Designing a minibinder against a hemerythrin-like protein

A lone methionine lies among the leucines, alanines and charged side chains of the helical surface at issue here. The target is a hemerythrin-like domain-containing protein from Pseudomonadota, and the binder is a helical miniprotein of 76 residues. Every structure and binding effect below is computed, with none measured in a laboratory.

Target sequence: MDDRPQFISEFLVGIPLIDQEHRQLVDIAGDIYDSLGSNEVTAQAAARSAAARLLAYTVTHFASEEALMEAAGYPELEAHRQLHQQLLHQANDMAMRAELGDQYVPGDLSHFIYVWLVKHIQAQDKRFGEFMAARKD

Starting binder: SEERKEKIVEILKEYKKLIVEEAKKSDKEAAKEAEKIFDEMIKQKSFSGVSKLYYLEMKNPVIVPLIAAMLDKIAQ

A model of the two together, with the target as the first chain:
């Protein structure tokens, strides 16, 4: 339980809508983590559902975030869209592997979400949050 | 499973109608491409084309929620 994914202050980017959406990602991560102790059949079913939920979340979250970046005139919007495209492709691929019953997906999905939390949120989304904070005089 | 694949196909057919009709209201060329993406997904009994569909329609505020709703239904 100590290594169960939890929302930590380092994930905050300072934009309330985006921070709330990032909490949803942590909730998905927690659900797949909870399933890893189950038998293979149960873990596979949980991974299939979680991968599709992740893809649905990703569609909503990336559209929301990019709309905010566009409205704010964020100069790195197009670069950020390219990172989102890579993540969306990876999430779609993970969902396809899960539909095929790939035995490694439960662990791989858990790892993928963790990398998303660290690499994307703390590095890239945080830079957007800093841009928005600097614009407030 | 074959039952799972048939559920996916039923959901894809439902949302093909909704999304393609909505796309026609704003961009006939995008609607034709969306129809092609759905037809391939239905043929394959798979939602593998979702990323293509998203990037085709990503700025459409009516269609993006429809894509997400489709995926939520598939996740059930």
């Amino acid at each position: 339980m100590d290594d169960r994914p939890q929302f930590i202050s380092e994930f905050l980017v300072g934009i309330p809508l985006i921070d709330q959406e990032h909490r949803q990602l942590v909730d998905i991560a927690g659900d797949i983590y909870d399933s890893l102790g189950s038998n293979e059949v149960t873990a596979q079913a949980a991974a299939r559902s979680a991968a599709a939920r992740l893809l649905a979340y990703t569609v909503t979250h990336f559209a929301s975030e990019e709309a905010l970046m566009e409205a704010a005139g964020y100069p790195e919007l197009e670069a950020h869209r390219q990172l989102h495209q890579q993540l969306l492709h990876q999430a779609n691929d993970m969902a396809m592997r899960a539909e095929l019953g790939d035995q490694y997906v439960p662990g791989d999905l858990s790892h993928f979400i963790y990398v998303w939390l660290v690499k994307h949120i703390q590095a890239q989304d945080k830079r957007f949050g800093e841009f928005m904070a600097a614009r407030k005089d | 499973s074959e039952e799972r694949k048939e559920k996916i196909v039923e959901i894809l057919k439902e949302y093909k109608k909704l999304i393609v009709e909505e796309a026609k209201k704003s961009d006939k060329e995008a609607a034709k491409e969306a129809e092609k993406i759905f037809d391939e997904m239905i043929k394959q009994k798979s939602f593998s084309g979702v990323s293509k569909l998203y990037y085709l329609e990503m700025k459409n505020p009516v269609i993006v929620p429809l894509i997400a709703a489709m995926l939520d239904k598939i996740a059930q």

At the start, the binder's Phe47 rests on that methionine, Met96, and on the target's Leu55, Ala95 and Glu99. The binder's third helix lies along target Leu88 and Asn92, and its fourth runs from target Ser49 to Val59. Each step alters the best design so far, called the template, and is judged against it. Replaced residues always belong to the binder.

The first step puts leucine in place of Phe47 and aspartate in place of Ser51, and the computed result is weaker binding. Asp51, in the third helix, gains a hydrogen bond to target His89. In the preceding loop, however, Leu47 loses the ring's packing against target Leu55, Ala95, Met96 and Glu99, making only a backbone hydrogen bond to Asn92. Leucine may be too short for this patch.

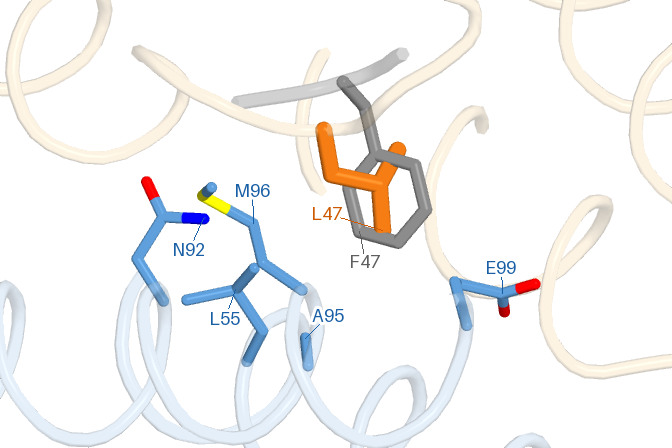
Leucine in place of Phe47 near target Leu55, Met96 and Glu99, with the old side chain gray, the new one orange and target residues blue. Each close-up shows one of several predicted models, with close polar atoms joined by dashes; the discussion ignores those that don't recur across predictions.

Next come tyrosine in place of Phe47 and, again, aspartate in place of Ser51. Our model suggests that this pair enhances recognition of the target. Tyr47 keeps the phenylalanine's packing and adds a hydrogen bond to target Glu99, while Asp51 again bonds to His89. Since both variants so far share the aspartate, tyrosine is favored over leucine, probably because its ring covers the greasy patch and its hydroxyl suits the acidic edge. Both replacements enter the template.

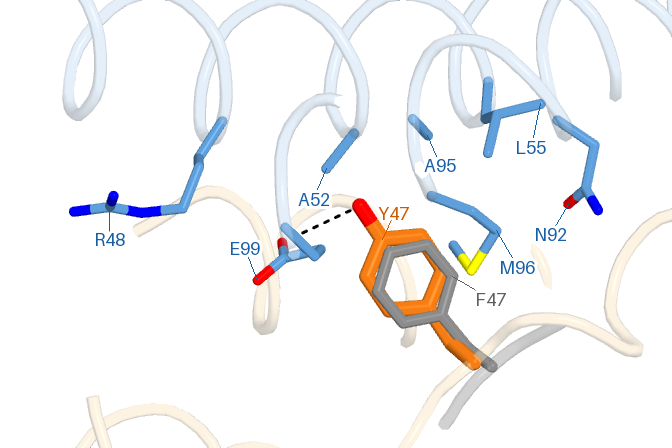
Tyrosine in place of Phe47, with target Leu55, Ala95, Met96 and Glu99.

With alanine in place of Val64 and tyrosine in place of Leu71, the predicted hold on the target is much weaker. In the template's fourth helix, Val64 touches target Val59 and Ala63, and Leu71 sits against target Leu55 and Ala56. The variant cannot be placed reliably, so its contacts are unknown. Alanine may leave a gap, or tyrosine may crowd the surface.

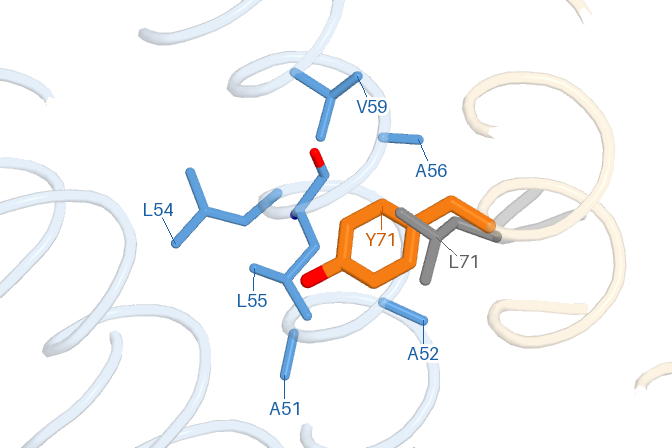
Tyrosine in place of Leu71, overlaid on the template's pose near target Leu55 and Ala56.

For leucine in place of Val64 and histidine in place of Asp72, binding is computed to weaken. His72 settles against target Ala56, which the aspartate only grazed. Leu64, though larger than valine, hardly reaches target Val59 and Ala63, and the binder's Tyr54 loses its hydrogen bond to the Ala63 backbone. Valine's compact shape may fit this corner better.

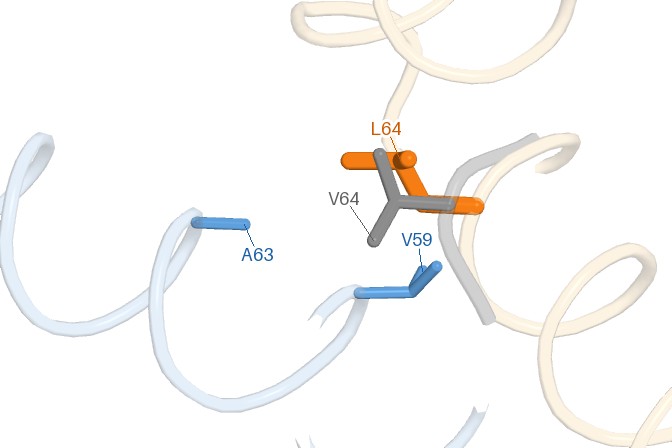
Leucine in place of Val64, beside target Val59 and Ala63.

The model suggests that phenylalanine in place of both Tyr15 and Asp51 greatly hinders recognition. Position 15, in the first helix, has no lasting target contact either way. Phe51 lies against target Leu88, His89 and Asn92 but cannot hydrogen bond to the histidine. That loss is a plausible cause, although an effect of Phe15 on the binder's fold cannot be excluded.

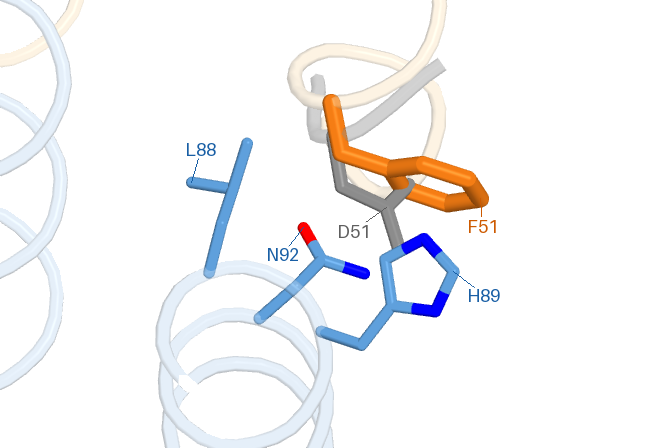
Phenylalanine in place of Asp51, facing target Leu88, His89 and Asn92.

In the variant with methionine in place of Leu71 and valine in place of Ala75, the modelled hold is far weaker. Met71 covers target Leu55 and Ala56 as leucine did. Val75 still meets target Ala52 and Arg53, but loses both packing and a backbone hydrogen bond at Ser49. A branched side chain may keep the helix end from approaching closely, and methionine's flexibility could also carry a cost.

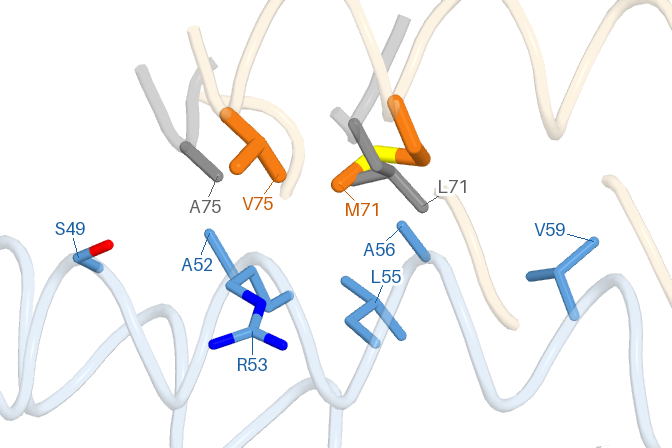
Valine in place of Ala75 and methionine in place of Leu71, along target Ser49, Ala52, Leu55 and Ala56.

Valine in place of Tyr47 and glycine in place of Ala68 give much weaker computed binding. No dependable pose emerges. Valine lacks both the ring that covered target Met96 and the hydroxyl that reached Glu99. Ala68 only brushed target Ala56, Val59 and Thr60, but glycine tends to destabilize helices, so either replacement could be responsible.

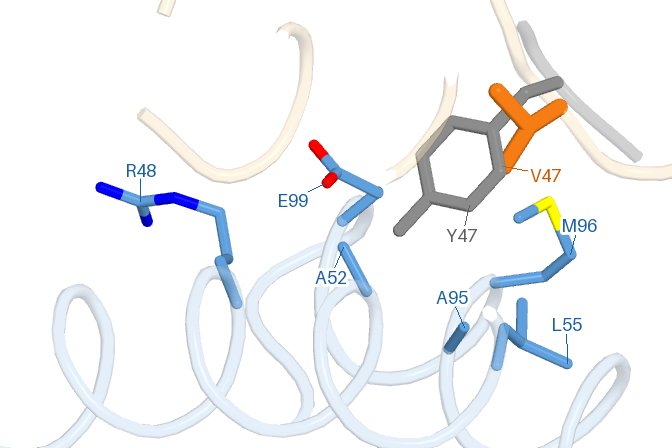
Valine in place of Tyr47, overlaid on the template's pose near target Leu55, Met96 and Glu99.

According to the model, arginine in place of Lys59 and valine in place of Ile74 sharply impair recognition. Loop position 59 still holds a positive charge near target Arg81, and position 74 still just skims target Ala52. Elsewhere, the binder's Tyr47 loses contact with Met96 and its bond to Glu99, which may matter more. The local contacts do not explain that shift.

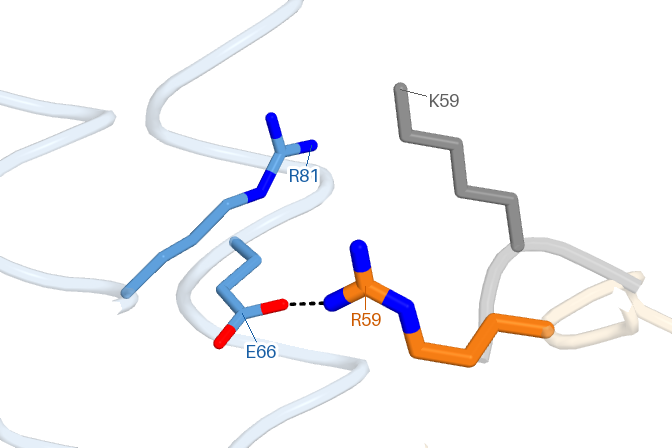
Arginine in place of Lys59, near target Glu66 and Arg81.

With methionine in place of Tyr54 and glycine in place of Ile67, the expected hold is far weaker. Tyr54 had spanned target Val59 and Leu88 while bonding to the Ala63 backbone, and Ile67 had also leaned on Val59. The variant's placement is too uncertain to read, but stripping cover from this hydrophobic area is a likely problem.

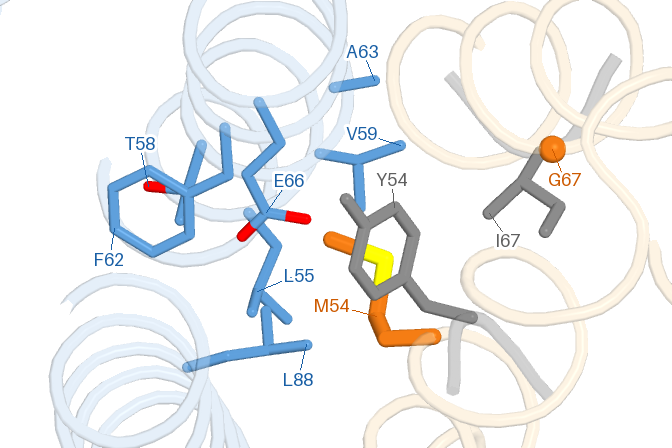
Methionine in place of Tyr54 and glycine in place of Ile67, overlaid on the template's pose around target Val59, Ala63 and Leu88.

Phenylalanine in place of Tyr47 and leucine in place of Tyr54 are computed to weaken binding greatly. Both keep their packing partners, but the hydrogen bonds to target Glu99 and the Ala63 backbone disappear with the hydroxyls. The binder's Ala75 also loses its bond to target Ser49. Hydrophobic contact alone seems insufficient, though the two tyrosines' contributions cannot be separated.

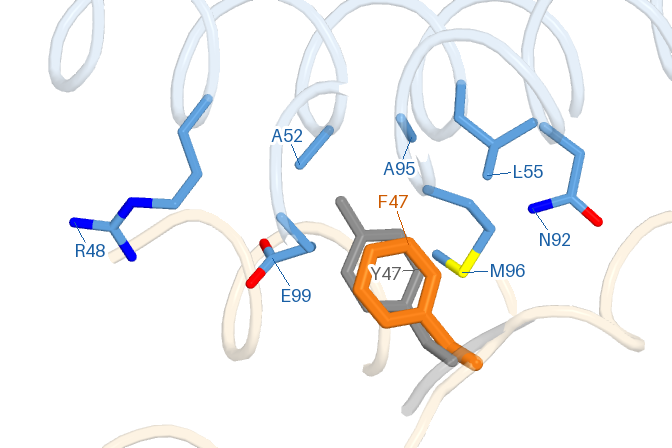
Phenylalanine in place of Tyr47, with target Asn92, Met96 and Glu99.

Our model suggests that arginine in place of Ser48 and tyrosine in place of Asp51 severely hinder recognition. The original pair engaged target Leu88, His89, Asn92 and Met96. The binder now adopts another pose, with its Arg48 on target Tyr33 and Leu36, and Tyr51 against target Arg4, Pro5, Tyr33 and Tyr114. The bulkier side chains may not fit the original site.

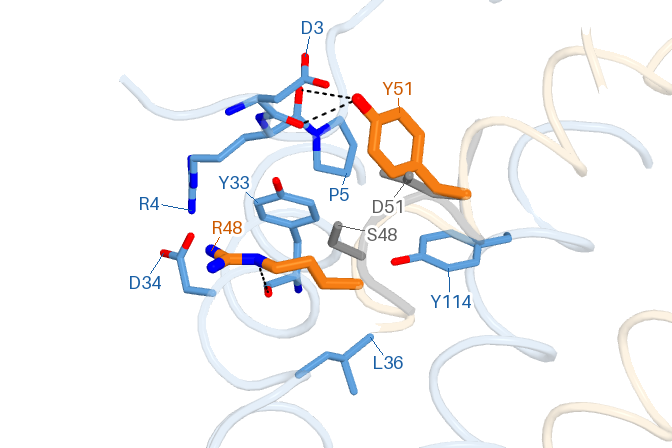
Tyrosine in place of Asp51 and arginine in place of Ser48, with the old binder overlaid on the new pose near target Arg4, Tyr33 and Leu36.

Given glutamine in place of Met58 and glutamate in place of Val64, the binder's predicted hold is much weaker. The model finds no convincing arrangement. Met58, in a loop, had rested against target Arg81, and Val64 against Val59 and Ala63. Pressing a charge onto those last two nonpolar residues would probably be costly.

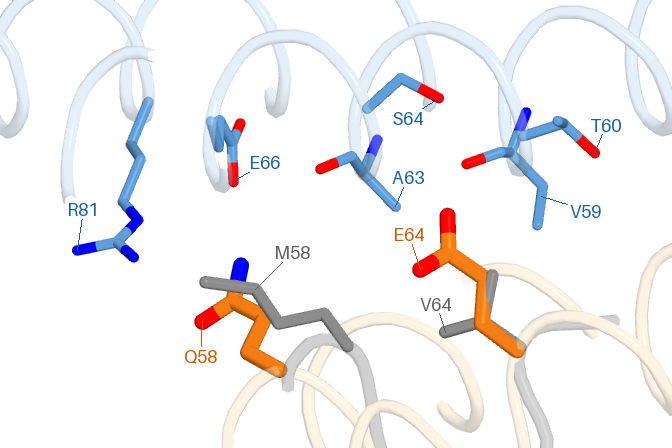
Glutamate in place of Val64 and glutamine in place of Met58, overlaid on the template's pose near target Val59, Ala63 and Arg81.

For leucine in place of Tyr55 and glutamate in place of Asp72, the computation gives tighter binding. The template's tyrosine touched only target Gln85, whereas the new leucine also meets Leu88, a natural hydrophobic partner. Glu72, longer than aspartate, now rests on target Ala56. Either could supply the gain, which comes despite lost contacts with target Arg53 and Arg81. Both are carried into the template.

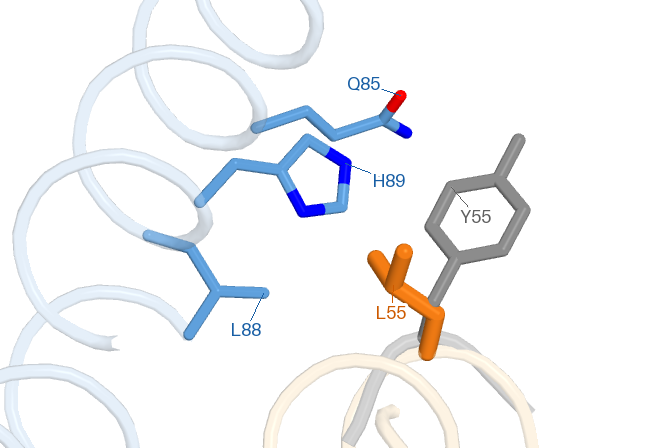
Leucine in place of Tyr55, beside target Gln85, Leu88 and His89.

The model suggests that glutamate in place of Lys17 and alanine in place of Ser48 hinder recognition. Position 17 makes no steady contact before or after, and Ala48 keeps serine's packing on target Met96 and backbone bond to Asn92. The contacts do not account for this result.

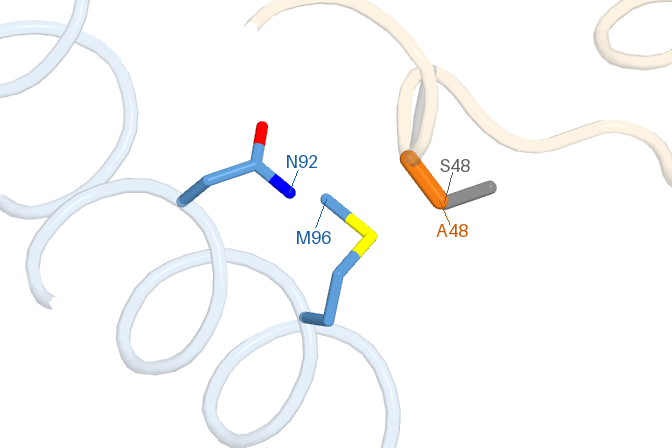
Alanine in place of Ser48, next to target Asn92 and Met96.

With phenylalanine in place of Ile8 and alanine in place of Lys59, the modelled hold is weaker. Phe8, in the first helix, packs against target Glu99, which isoleucine scarcely reached, and Ala59 removes the positive charge near target Arg81. Meanwhile the binder's Leu55 slips off target Leu88 and its Ala75 no longer packs on Ser49, perhaps outweighing those apparent gains.

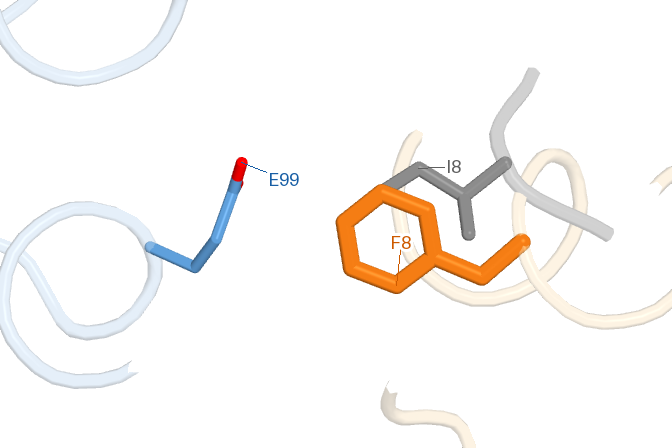
Phenylalanine in place of Ile8, beside target Glu99.

Tyrosine in place of Asp51 and leucine in place of Ala75 yield far weaker computed binding. No trustworthy pose is found. Asp51 had bonded to target His89, and Ala75 had nestled against target Ser49 and Ala52. Both replacements add bulk where, judging from earlier steps, there may be little room.

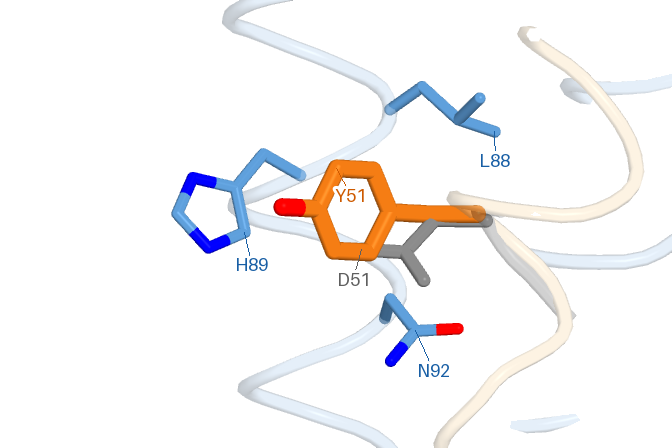
Tyrosine in place of Asp51, overlaid on the template's pose near target Leu88, His89 and Asn92.

The best design overall therefore carries Tyr47, Asp51, Leu55 and Glu72. It is predicted to bind better than the starting design, with a confidently modelled interface.

Final binder: SEERKEKIVEILKEYKKLIVEEAKKSDKEAAKEAEKIFDEMIKQKSYSGVDKLYLLEMKNPVIVPLIAAMLEKIAQ

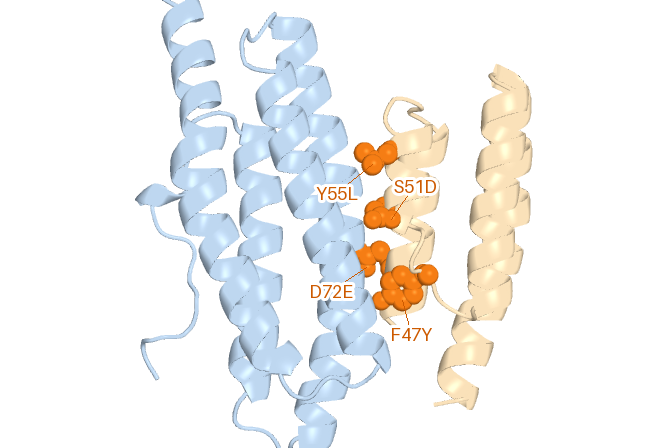
The final complex, with the target pale blue, the binder pale orange and side chains that differ from the start as orange spheres.

For this target, the predictions favor hydrophobic packing edged with hydrogen bonds, though paired replacements leave most individual preferences as inferences. Binder position 47 suits tyrosine, covering target Leu55, Ala95 and Met96 while bonding to Glu99. Position 54 also suits tyrosine, bridging target Val59 and Leu88 and reaching the Ala63 backbone. Between them, a small polar aspartate at 51 pairs with target His89.

Along the rest of the binder's face, the favored pattern is serine at 48, leucine at 55 against target Leu88, aliphatic Val64, Ile67 and Leu71 along the stretch from target Leu55 to Ala63, glutamate at 72, and a small alanine at 75 near target Ser49. The predictions argue against losing the ring at 47 or 54, aromatics at 51, bulk at 75, charge at 64 and glycine within the fourth helix.